# Antibody Fv variants against ribosomal protein bL9

The binder covered a surface of large ribosomal subunit protein bL9 where a hydrophobic strand lies beside helices bearing basic, polar and aromatic side chains. All structures were computed rather than measured, and every verdict on binding is a prediction drawn from the modelled interface.

Target sequence: MQVILLDKVVHLGNIGDQVNVKSGFARNFLIPQGKAVMATKANIEYFEARRAELEAKAAEVLAAAQARAAKLAELGSVTIASKAGDEGRLFGSITTRDVADAVTAAGVEVAKSEVRLSTGPIRTLGDHEVKFQLHGEVFATINVIVVAE

Starting Fv: VH: EVQLQESGPSLVKPSQTLSLTCSVTGDSIDIYLWSWIRKFPGNKLEYMGYIDDEGETYYHPSLKSRISITRDTSKNQYYLQLNSVTTEDTATYYCASDDFDVWGAGTTVTVSS VL: DIVLTQSPATLSVTPGDSVSLSCRASQSVKAMLHWYQQKSHESPRLLIKYADLRDSGIPSRFSGSGSGTDFTLSINSVETEDFGMYFCQQAYGAVWTFGGGTKLEIK

This is the structural model for those sequences.
């Protein structure tokens, strides 16, 4: 079965490539997940005319994510004030939303879904390294400094 | 210029098999995809399935147990068989090219006792 | 199956009016949406392919727009020959489906 890829598929091809695959793989995986369409005469003609546009769009999205990563690297750190009790423990916690809001307020727009807190919410004062996933292939890290209010 | 023409019976009894022929001129059916579509009373269109350039078929899941699409490349024709018909299969049946730019004239089939 | 919902079901207009017909998909079909016209006793006729590309020989008063889930067919200055049924169709999914249609009729 011939299909046209709508996304890069590892070990299969790039956006706009016409590839031959087993029909079950196309109909049960690639097509339902929006990763391919059938290689009809009309689709072949349409996507050939659009190949450069599709590649440019993908490159534009990647470049925008890379630009945000560079801005996060320049920012380096953000400070969040929170109420703390004895021995530096917070009364509450600092969540992905709190980090995203603080970073956005500092001039780099980030969604909470892009924040990665691998050990869960922050519950102590001090320096915390926080990772961001801005794109499937683009990551950044900043230092979140939690201080007492 | 590609042209498609449906032919077959206009009346079929319940429980029988509906058999239609699509004759194609101006292009070879051993390339691209070739489709069957039907239009019910009340203007509802249903895509039924296709046969491809390798003779491989795809059928709408609701029809899969009853439908067969075949071809004869030497006659440049492809065929629809729909088994065990009921009155709910009364419709106008169209054959169409894979980009749906060219449709046959349609043939109305009534399923009635 | 991807469900296509067309609205309105019926649109009554006077020749010379401009109209818009809506097609909404139950999930994204990207740009893989086509528009057809069907007049009484005729086969469907392809008007717009890939959301916004007029098929060869289609008058410039027909135009399409949209992507993803929301699509519009526009007819600028309706002519008497334009009355009939209009269907959208998606060719994105594994199962190709049609909308329920919009009837364009004289007021």
């Amino acid at each position: 079965m011939q299909v046209i890829l709508l996304d890069k598929v590892v070990h299969l091809g790039n956006i706009g490539d016409q590839v031959n695959v087993k029909s079950g793989f196309a109909r049960n995986f690639l097509i339902p997940q929006g990763k391919a369409v059938m290689a009809t005469k009309a689709n072949i003609e349409y996507f050939e005319a659009r190949r450069a546009e599709l590649e440019a769009k993908a490159a534009e999205v990647l470049a925008a994510a890379q630009a945000r990563a560079a801005k996060l690297a320049e920012l380096g750190s953000v400070t969040i004030a929170s109420k703390a009790g004895d021995e530096g423990r917070l009364f509450g916690s600092i969540t992905t939303r709190d980090v995203a809001d603080a970073v956005t307020a500092a001039g780099v727009e980030v969604a909470k879904s892009e924040v990665r807190l691998s050990t869960g919410p922050i519950r102590t004062l001090g320096d915390h390294e926080v990772k961001f996933q801005l794109h499937g292939e683009v990551f950044a890290t900043i230092n979140v400094i939690v201080v007492a209010e | 210029e590609v042209q498609l023409q449906e032919s077959g019976p206009s009346l079929v009894k319940p429980s029988q098999t509906l058999s239609l022929t699509c004759s194609v001129t101006g292009d070879s059916i051993d390339i691209y995809l070739w489709s069957w579509i039907r239009k019910f009373p009340g203007n509802k269109l249903e895509y039924m399935g296709y046969i491809d350039d390798e003779g491989e078929t795809y059928y709408h899941p609701s029809l899969k147990s009853r439908i067969s699409i075949t071809r004869d490349t030497s006659k440049n024709q492809y065929y629809l068989q729909l088994n065990s018909v009921t009155t709910e299969d009364t419709a106008t049946y169209y054959c169409a090219s894979d980009d749906f730019d060219v449709w046959g004239a349609g043939t109305t089939v009534t399923v009635s006792s | 199956d991807i469900v296509l919902t067309q609205s309105p079901a019926t649109l009554s207009v006077t020749p010379g009016d401009s109209v818009s017909l809506s097609c909404r998909a139950s999930q994204s079909v990207k740009a893989m949406l086509h528009w057809y016209q069907q007049k009484s006793h005729e086969s469907p006729r392809l008007l717009i392919k890939y959301a916004d590309l007029r098929d060869s020989g289609i008058p410039s008063r027909f135009s399409g727009s949209g992507s993803g889930t929301d699509f519009t067919l526009s007819i600028n200055s309706v002519e008497t020959e334009d009355f009939g049924m209009y269907f959208c169709q998606q060719a994105y999914g594994a199962v190709w489906t049609f909308g329920g249609g919009t009837k364009l009729e004289i007021k």

Heavy- and light-chain residues carry the prefixes H: and L:, and target residues have none. Numbering is sequential along each chain and follows no antibody scheme. Each variant was built on and compared with the reference, the best design up to that point.

## 1. H:Y32D/L:W96Q

In the starting design, H:Y32 in CDR-H1 lay against K41, and L:W96 in CDR-L3 covered M38 and T40. Replacing both was predicted to be damaging, and the reference stayed. No reliable complex emerged, possibly because the smaller polar side chains could not replace the aromatic packing.

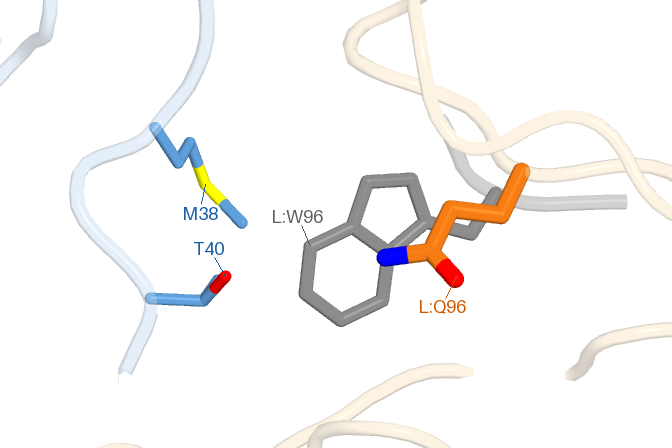
L:W96Q beside M38 and T40, with the old side chain gray, the new one orange and target residues blue. These views use one predicted model apiece and draw its polar contacts as dashes; the text goes by what most predictions agree on, which may be fewer bonds.

## 2. H:Y50F/L:Y92M

H:Y50 in CDR-H2 hydrogen-bonded to R27 and touched M38, while L:Y92 in CDR-L3 rested on V37. Predicted affinity increased, and the variant became the reference. H:F50 kept M38 but lost the hydrogen bond, and L:M92 reached L6 and G34 as well as V37. Flexible methionine may have fitted this nonpolar patch better, although the changes were not separated.

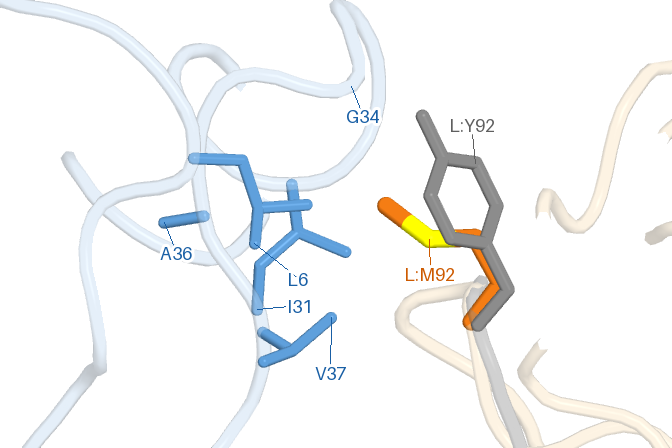
L:Y92M with L6, I31, G34, A36 and V37.

## 3. L:Y50P

L:Y50 in CDR-L2 packed against A42 and Y46, and hydrogen-bonded to the N43 side chain and the backbone of A42 and N43. With proline, the modelled interaction got much weaker, and the change was dropped. The binder could not be placed with confidence. Proline offers neither the aromatic face nor the hydroxyl, and may also have distorted the loop.

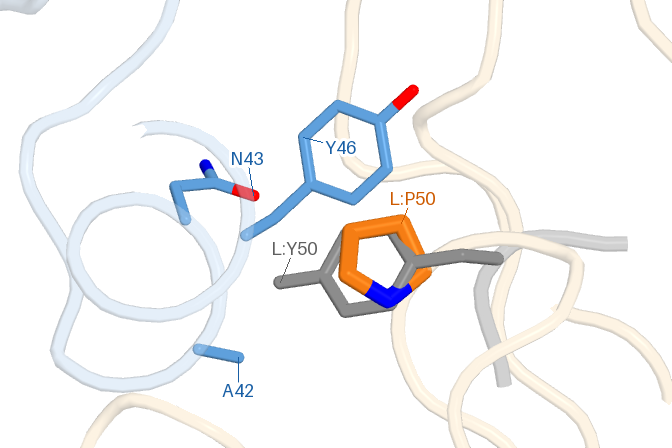
L:Y50P with A42, N43 and Y46.

## 4. L:K30L/L:L53W

L:K30 in CDR-L1 touched L6 and G34, and L:L53 in CDR-L2 touched Y46. The variant was predicted to bind more weakly and was set aside. Its placement was too uncertain to reveal a cause, though the lost charge or the bulk of tryptophan could have contributed.

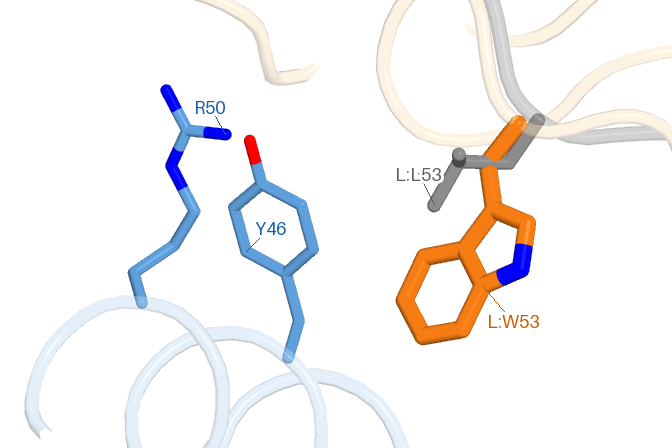
L:L53W with Y46 and R50.

## 5. L:M32T/L:L53W

Here the change at L:L53, next to Y46, accompanied one at L:M32, which lay against V37 and F47. The predicted effect was strongly negative, leaving the reference unchanged. Again there was no dependable binding geometry. Threonine may have been too short and polar for the hydrophobic patch, but the tryptophan's share remained unknown.

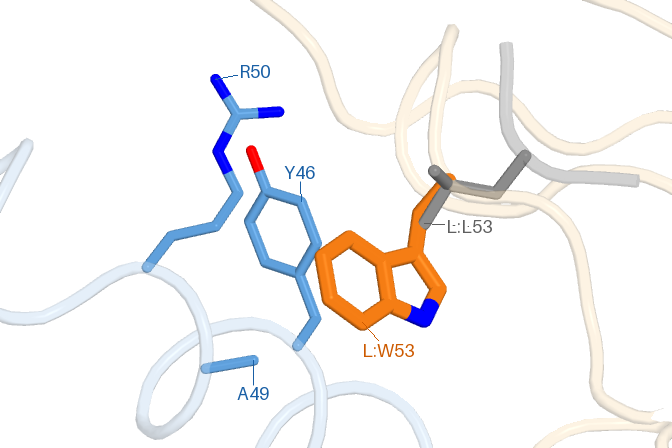
L:L53W with Y46, A49 and R50.

## 6. L:A31V/L:M32F

In CDR-L1, L:A31 only grazed Y46, while L:M32 contacted V37 and F47. The pair of changes was predicted to be advantageous and was carried forward. L:V31 packed against Y46 and L:F32 added L6 and N43, although L:Y50 lost its packing on A42. Larger nonpolar side chains probably filled this region more completely.

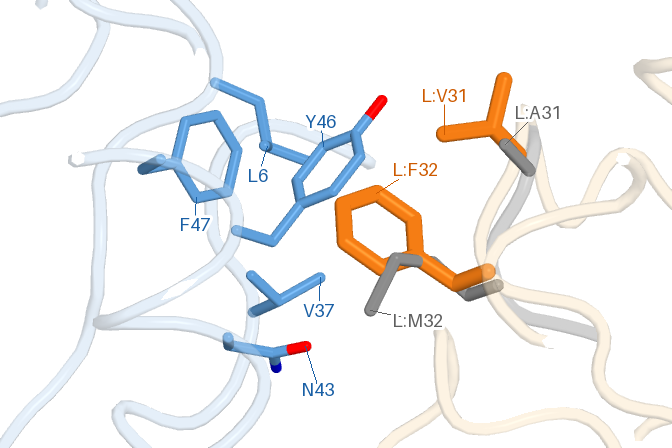
L:A31V/L:M32F with L6, V37, N43, Y46 and F47.

## 7. H:D98E

H:D98 in CDR-H3 touched K41 and hydrogen-bonded to its backbone. Glutamate was predicted to be tolerated, with no clear gain, and was not adopted. It kept these contacts and reached T40, while H:D99 gained a hydrogen bond to the A42 backbone and H:L33 lost T40. The gains and the loss may have cancelled out.

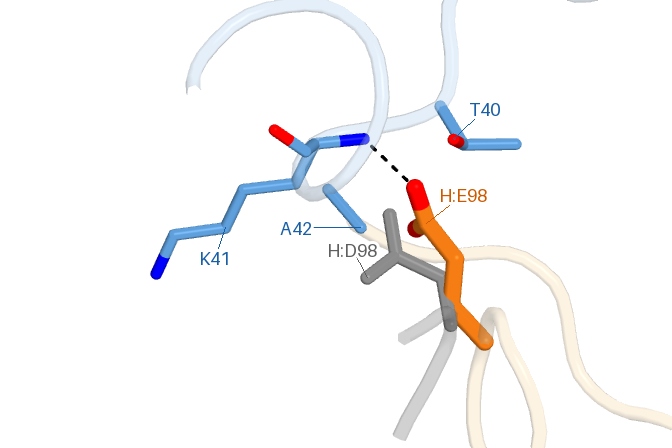
H:D98E with T40, K41 and A42.

## 8. L:G93F

L:G93 in CDR-L3 made only marginal contact with I31. The modelled interaction got stronger with phenylalanine, giving a new reference. The ring lay on I31 and P32, probably burying nonpolar surface that glycine had left exposed. Elsewhere, a backbone hydrogen bond linked H:T57 to R27 and H:Y58 reached M1, while some light-chain packing on L6 and N43 disappeared.

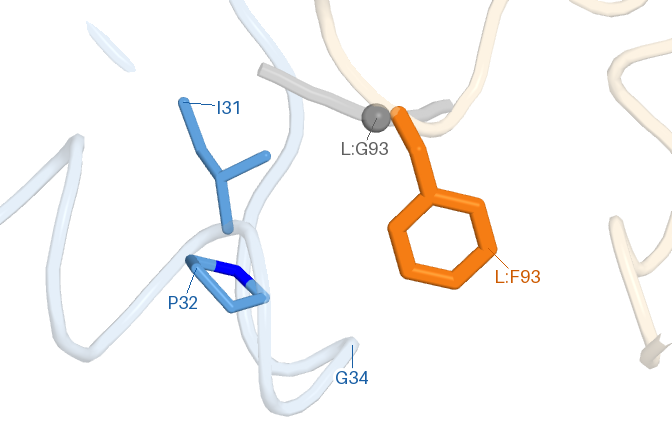
L:G93F with I31, P32 and G34.

## 9. H:D98E/L:K30R/L:A94L

H:D98 touched T40 and K41 and bonded to the K41 backbone, L:K30 bonded to the G34 backbone, and L:A94 brushed I31. The variant was predicted to bind more tightly, and all three changes were kept.

L:R30 hydrogen-bonded to the backbone of L6 and G34 and formed a salt bridge with D7, while L:L94 packed against M38. H:E98 retained the K41 bond, and neighbouring H:D99 gained bonds to T40 and the A42 backbone. Since H:D98E alone had been neutral, the light-chain changes seemed the likelier contributors.

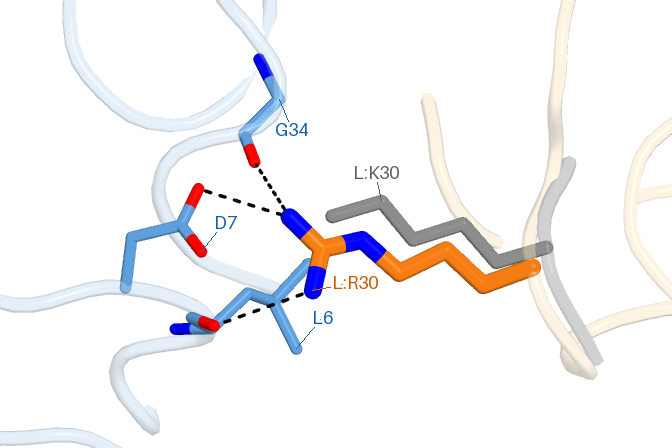
L:K30R with L6, D7 and G34.

## 10. L:R30K

This change reverted the arginine that engaged L6, D7 and G34. Predicted affinity was essentially unchanged, and the reference kept arginine. Lysine scarcely reached L6 and G34, so arginine's polar contacts apparently added little, perhaps because water competes for them. That pointed indirectly to L:A94L in the preceding gain.

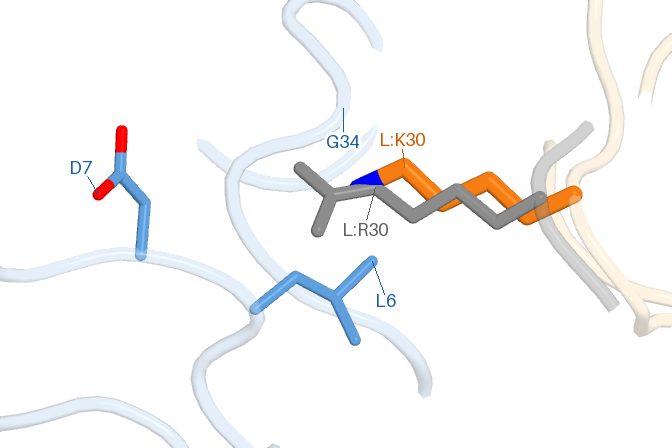
L:R30K with L6, D7 and G34.

## 11. H:Y58S/H:E98L

H:Y58 in CDR-H2 lay against R27, and H:E98 touched T40 and bonded to the K41 backbone. Predicted affinity decreased, so neither change was retained. Serine made no stable contact, leucine kept T40 without the hydrogen bond, and L:M92 lost V37. Either the missing ring or the missing carboxylate could explain the decline.

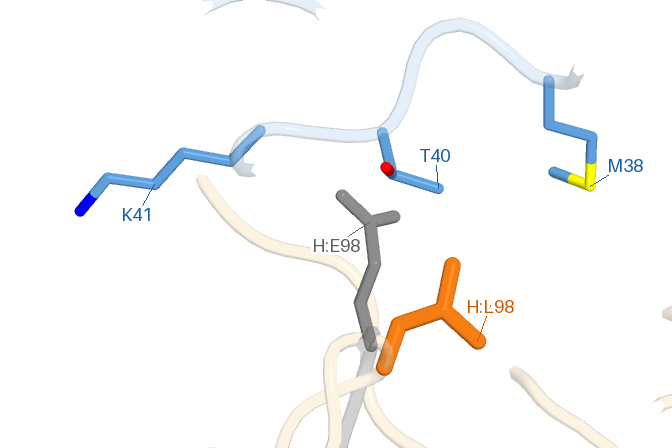
H:E98L with M38, T40 and K41.

## 12. H:F50Y/L:Y50F

H:F50 rested on M38, while L:Y50 packed against A42 and Y46 and hydrogen-bonded to A42 and N43. The predicted effect was positive, and this variant became the reference. H:Y50 regained its bond to R27. L:F50 lost its hydrogen bonds but packed against A42, N43 and Y46, and H:D99 gained a bond to the K41 backbone. The ring thus seemed more important than the hydroxyl at L:50, although neither change was isolated.

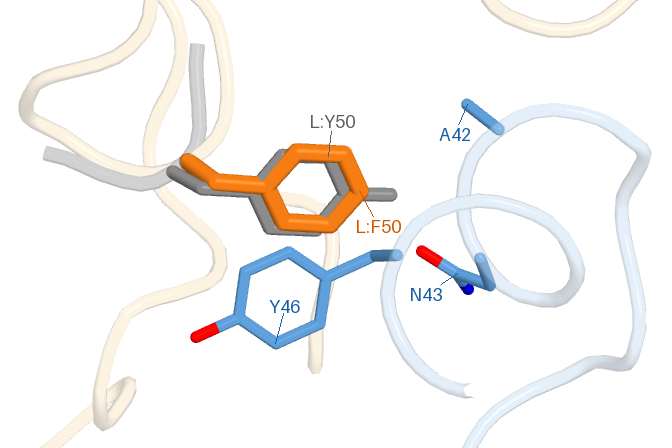
L:Y50F with A42, N43 and Y46.

## 13. L:F50W/L:L94F

L:F50 sat against A42, N43 and Y46, and L:L94 against M38. Enlarging both was predicted to be severely damaging, and the reference stood. L:W50 hydrogen-bonded to N43 and L:F94 added R27 and I31, but L:L53 lost Y46 and H:D99 lost its K41 bond. These contacts did not explain so large a drop; crowding was one possibility.

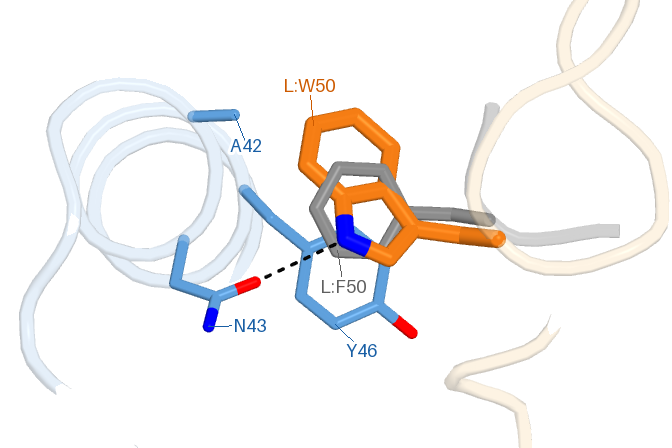
L:F50W with A42, N43 and Y46.

## 14. L:R30Y/L:F32Y/L:F50R

L:R30 bonded to the backbone of L6 and G34, L:F32 contacted L6, V37, N43 and F47, and L:F50 covered A42, N43 and Y46. This variant was predicted to bind far more weakly and was discarded. No trustworthy complex was obtained. Placing a hydroxyl and a charge against largely nonpolar surface may have been costly.

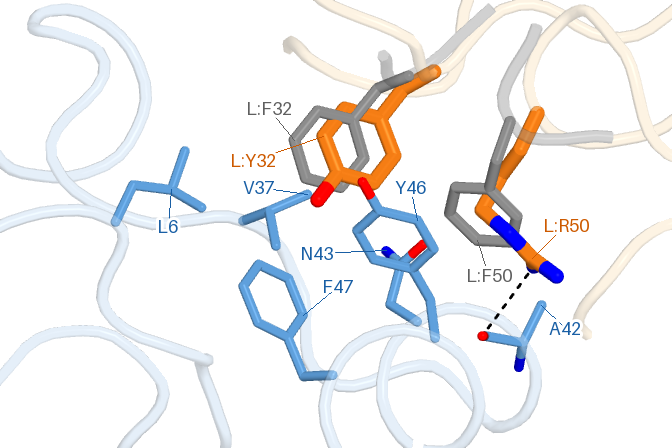
L:F32Y/L:F50R with L6, V37, A42, N43, Y46 and F47.

## 15. L:V31D/L:L94G

L:V31 packed against Y46, and L:L94 against M38. The modelled interaction got weaker, and the changes were not kept. Aspartate hydrogen-bonded to Y46, but glycine left M38 and only skimmed I31, and H:D99 lost its K41 bond. The new polar contact probably did not repay the lost hydrophobic packing.

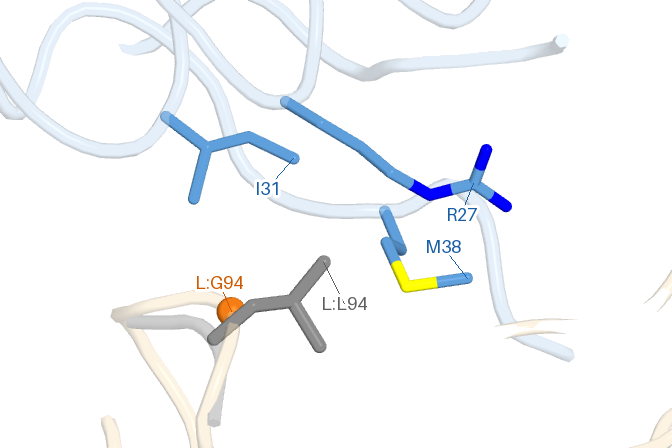
L:L94G with R27, I31 and M38.

## Final design

Variant 12 was the best overall and was predicted to bind far more tightly than the starting Fv. It carried H:D98E and L:K30R/L:A31V/L:M32F/L:Y50F/L:Y92M/L:G93F/L:A94L, and its interface was modelled with confidence.

Final Fv: VH: EVQLQESGPSLVKPSQTLSLTCSVTGDSIDIYLWSWIRKFPGNKLEYMGYIDDEGETYYHPSLKSRISITRDTSKNQYYLQLNSVTTEDTATYYCASEDFDVWGAGTTVTVSS VL: DIVLTQSPATLSVTPGDSVSLSCRASQSVRVFLHWYQQKSHESPRLLIKFADLRDSGIPSRFSGSGSGTDFTLSINSVETEDFGMYFCQQAMFLVWTFGGGTKLEIK

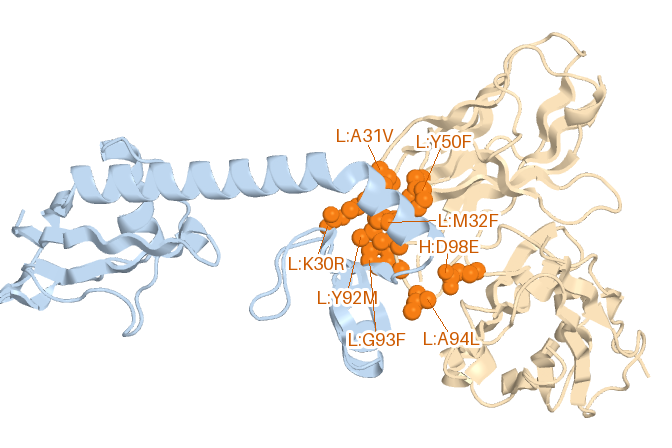
The final complex, with the target pale blue, the binder pale orange and side chains that differ from the start as orange spheres.

## What the predictions favored

In the light chain, the predictions favored well-fitted hydrophobic side chains. Phenylalanines at L:32 and L:50, with L:V31 and L:L53, covered V37 and the helix bearing Y46 and F47. In CDR-L3, L:M92 lay on L6 and V37, L:F93 on P32, and L:L94 and L:W96 on M38.

The heavy chain supplied most of the polar contacts. H:Y50 and H:Y58 engaged R27, H:Y32 lay against K41, and acidic H:E98, H:D99 and H:D101 engaged T40 to A42, the last through a salt bridge with K41. Either acid was tolerated at H:98, as was lysine or arginine at L:30.

The predictions disfavored proline at L:50, as well as variants that put tryptophan at L:50 or L:53 or traded packing residues for small or charged ones. Most of these lessons came from combined changes, so they are less certain for any single position.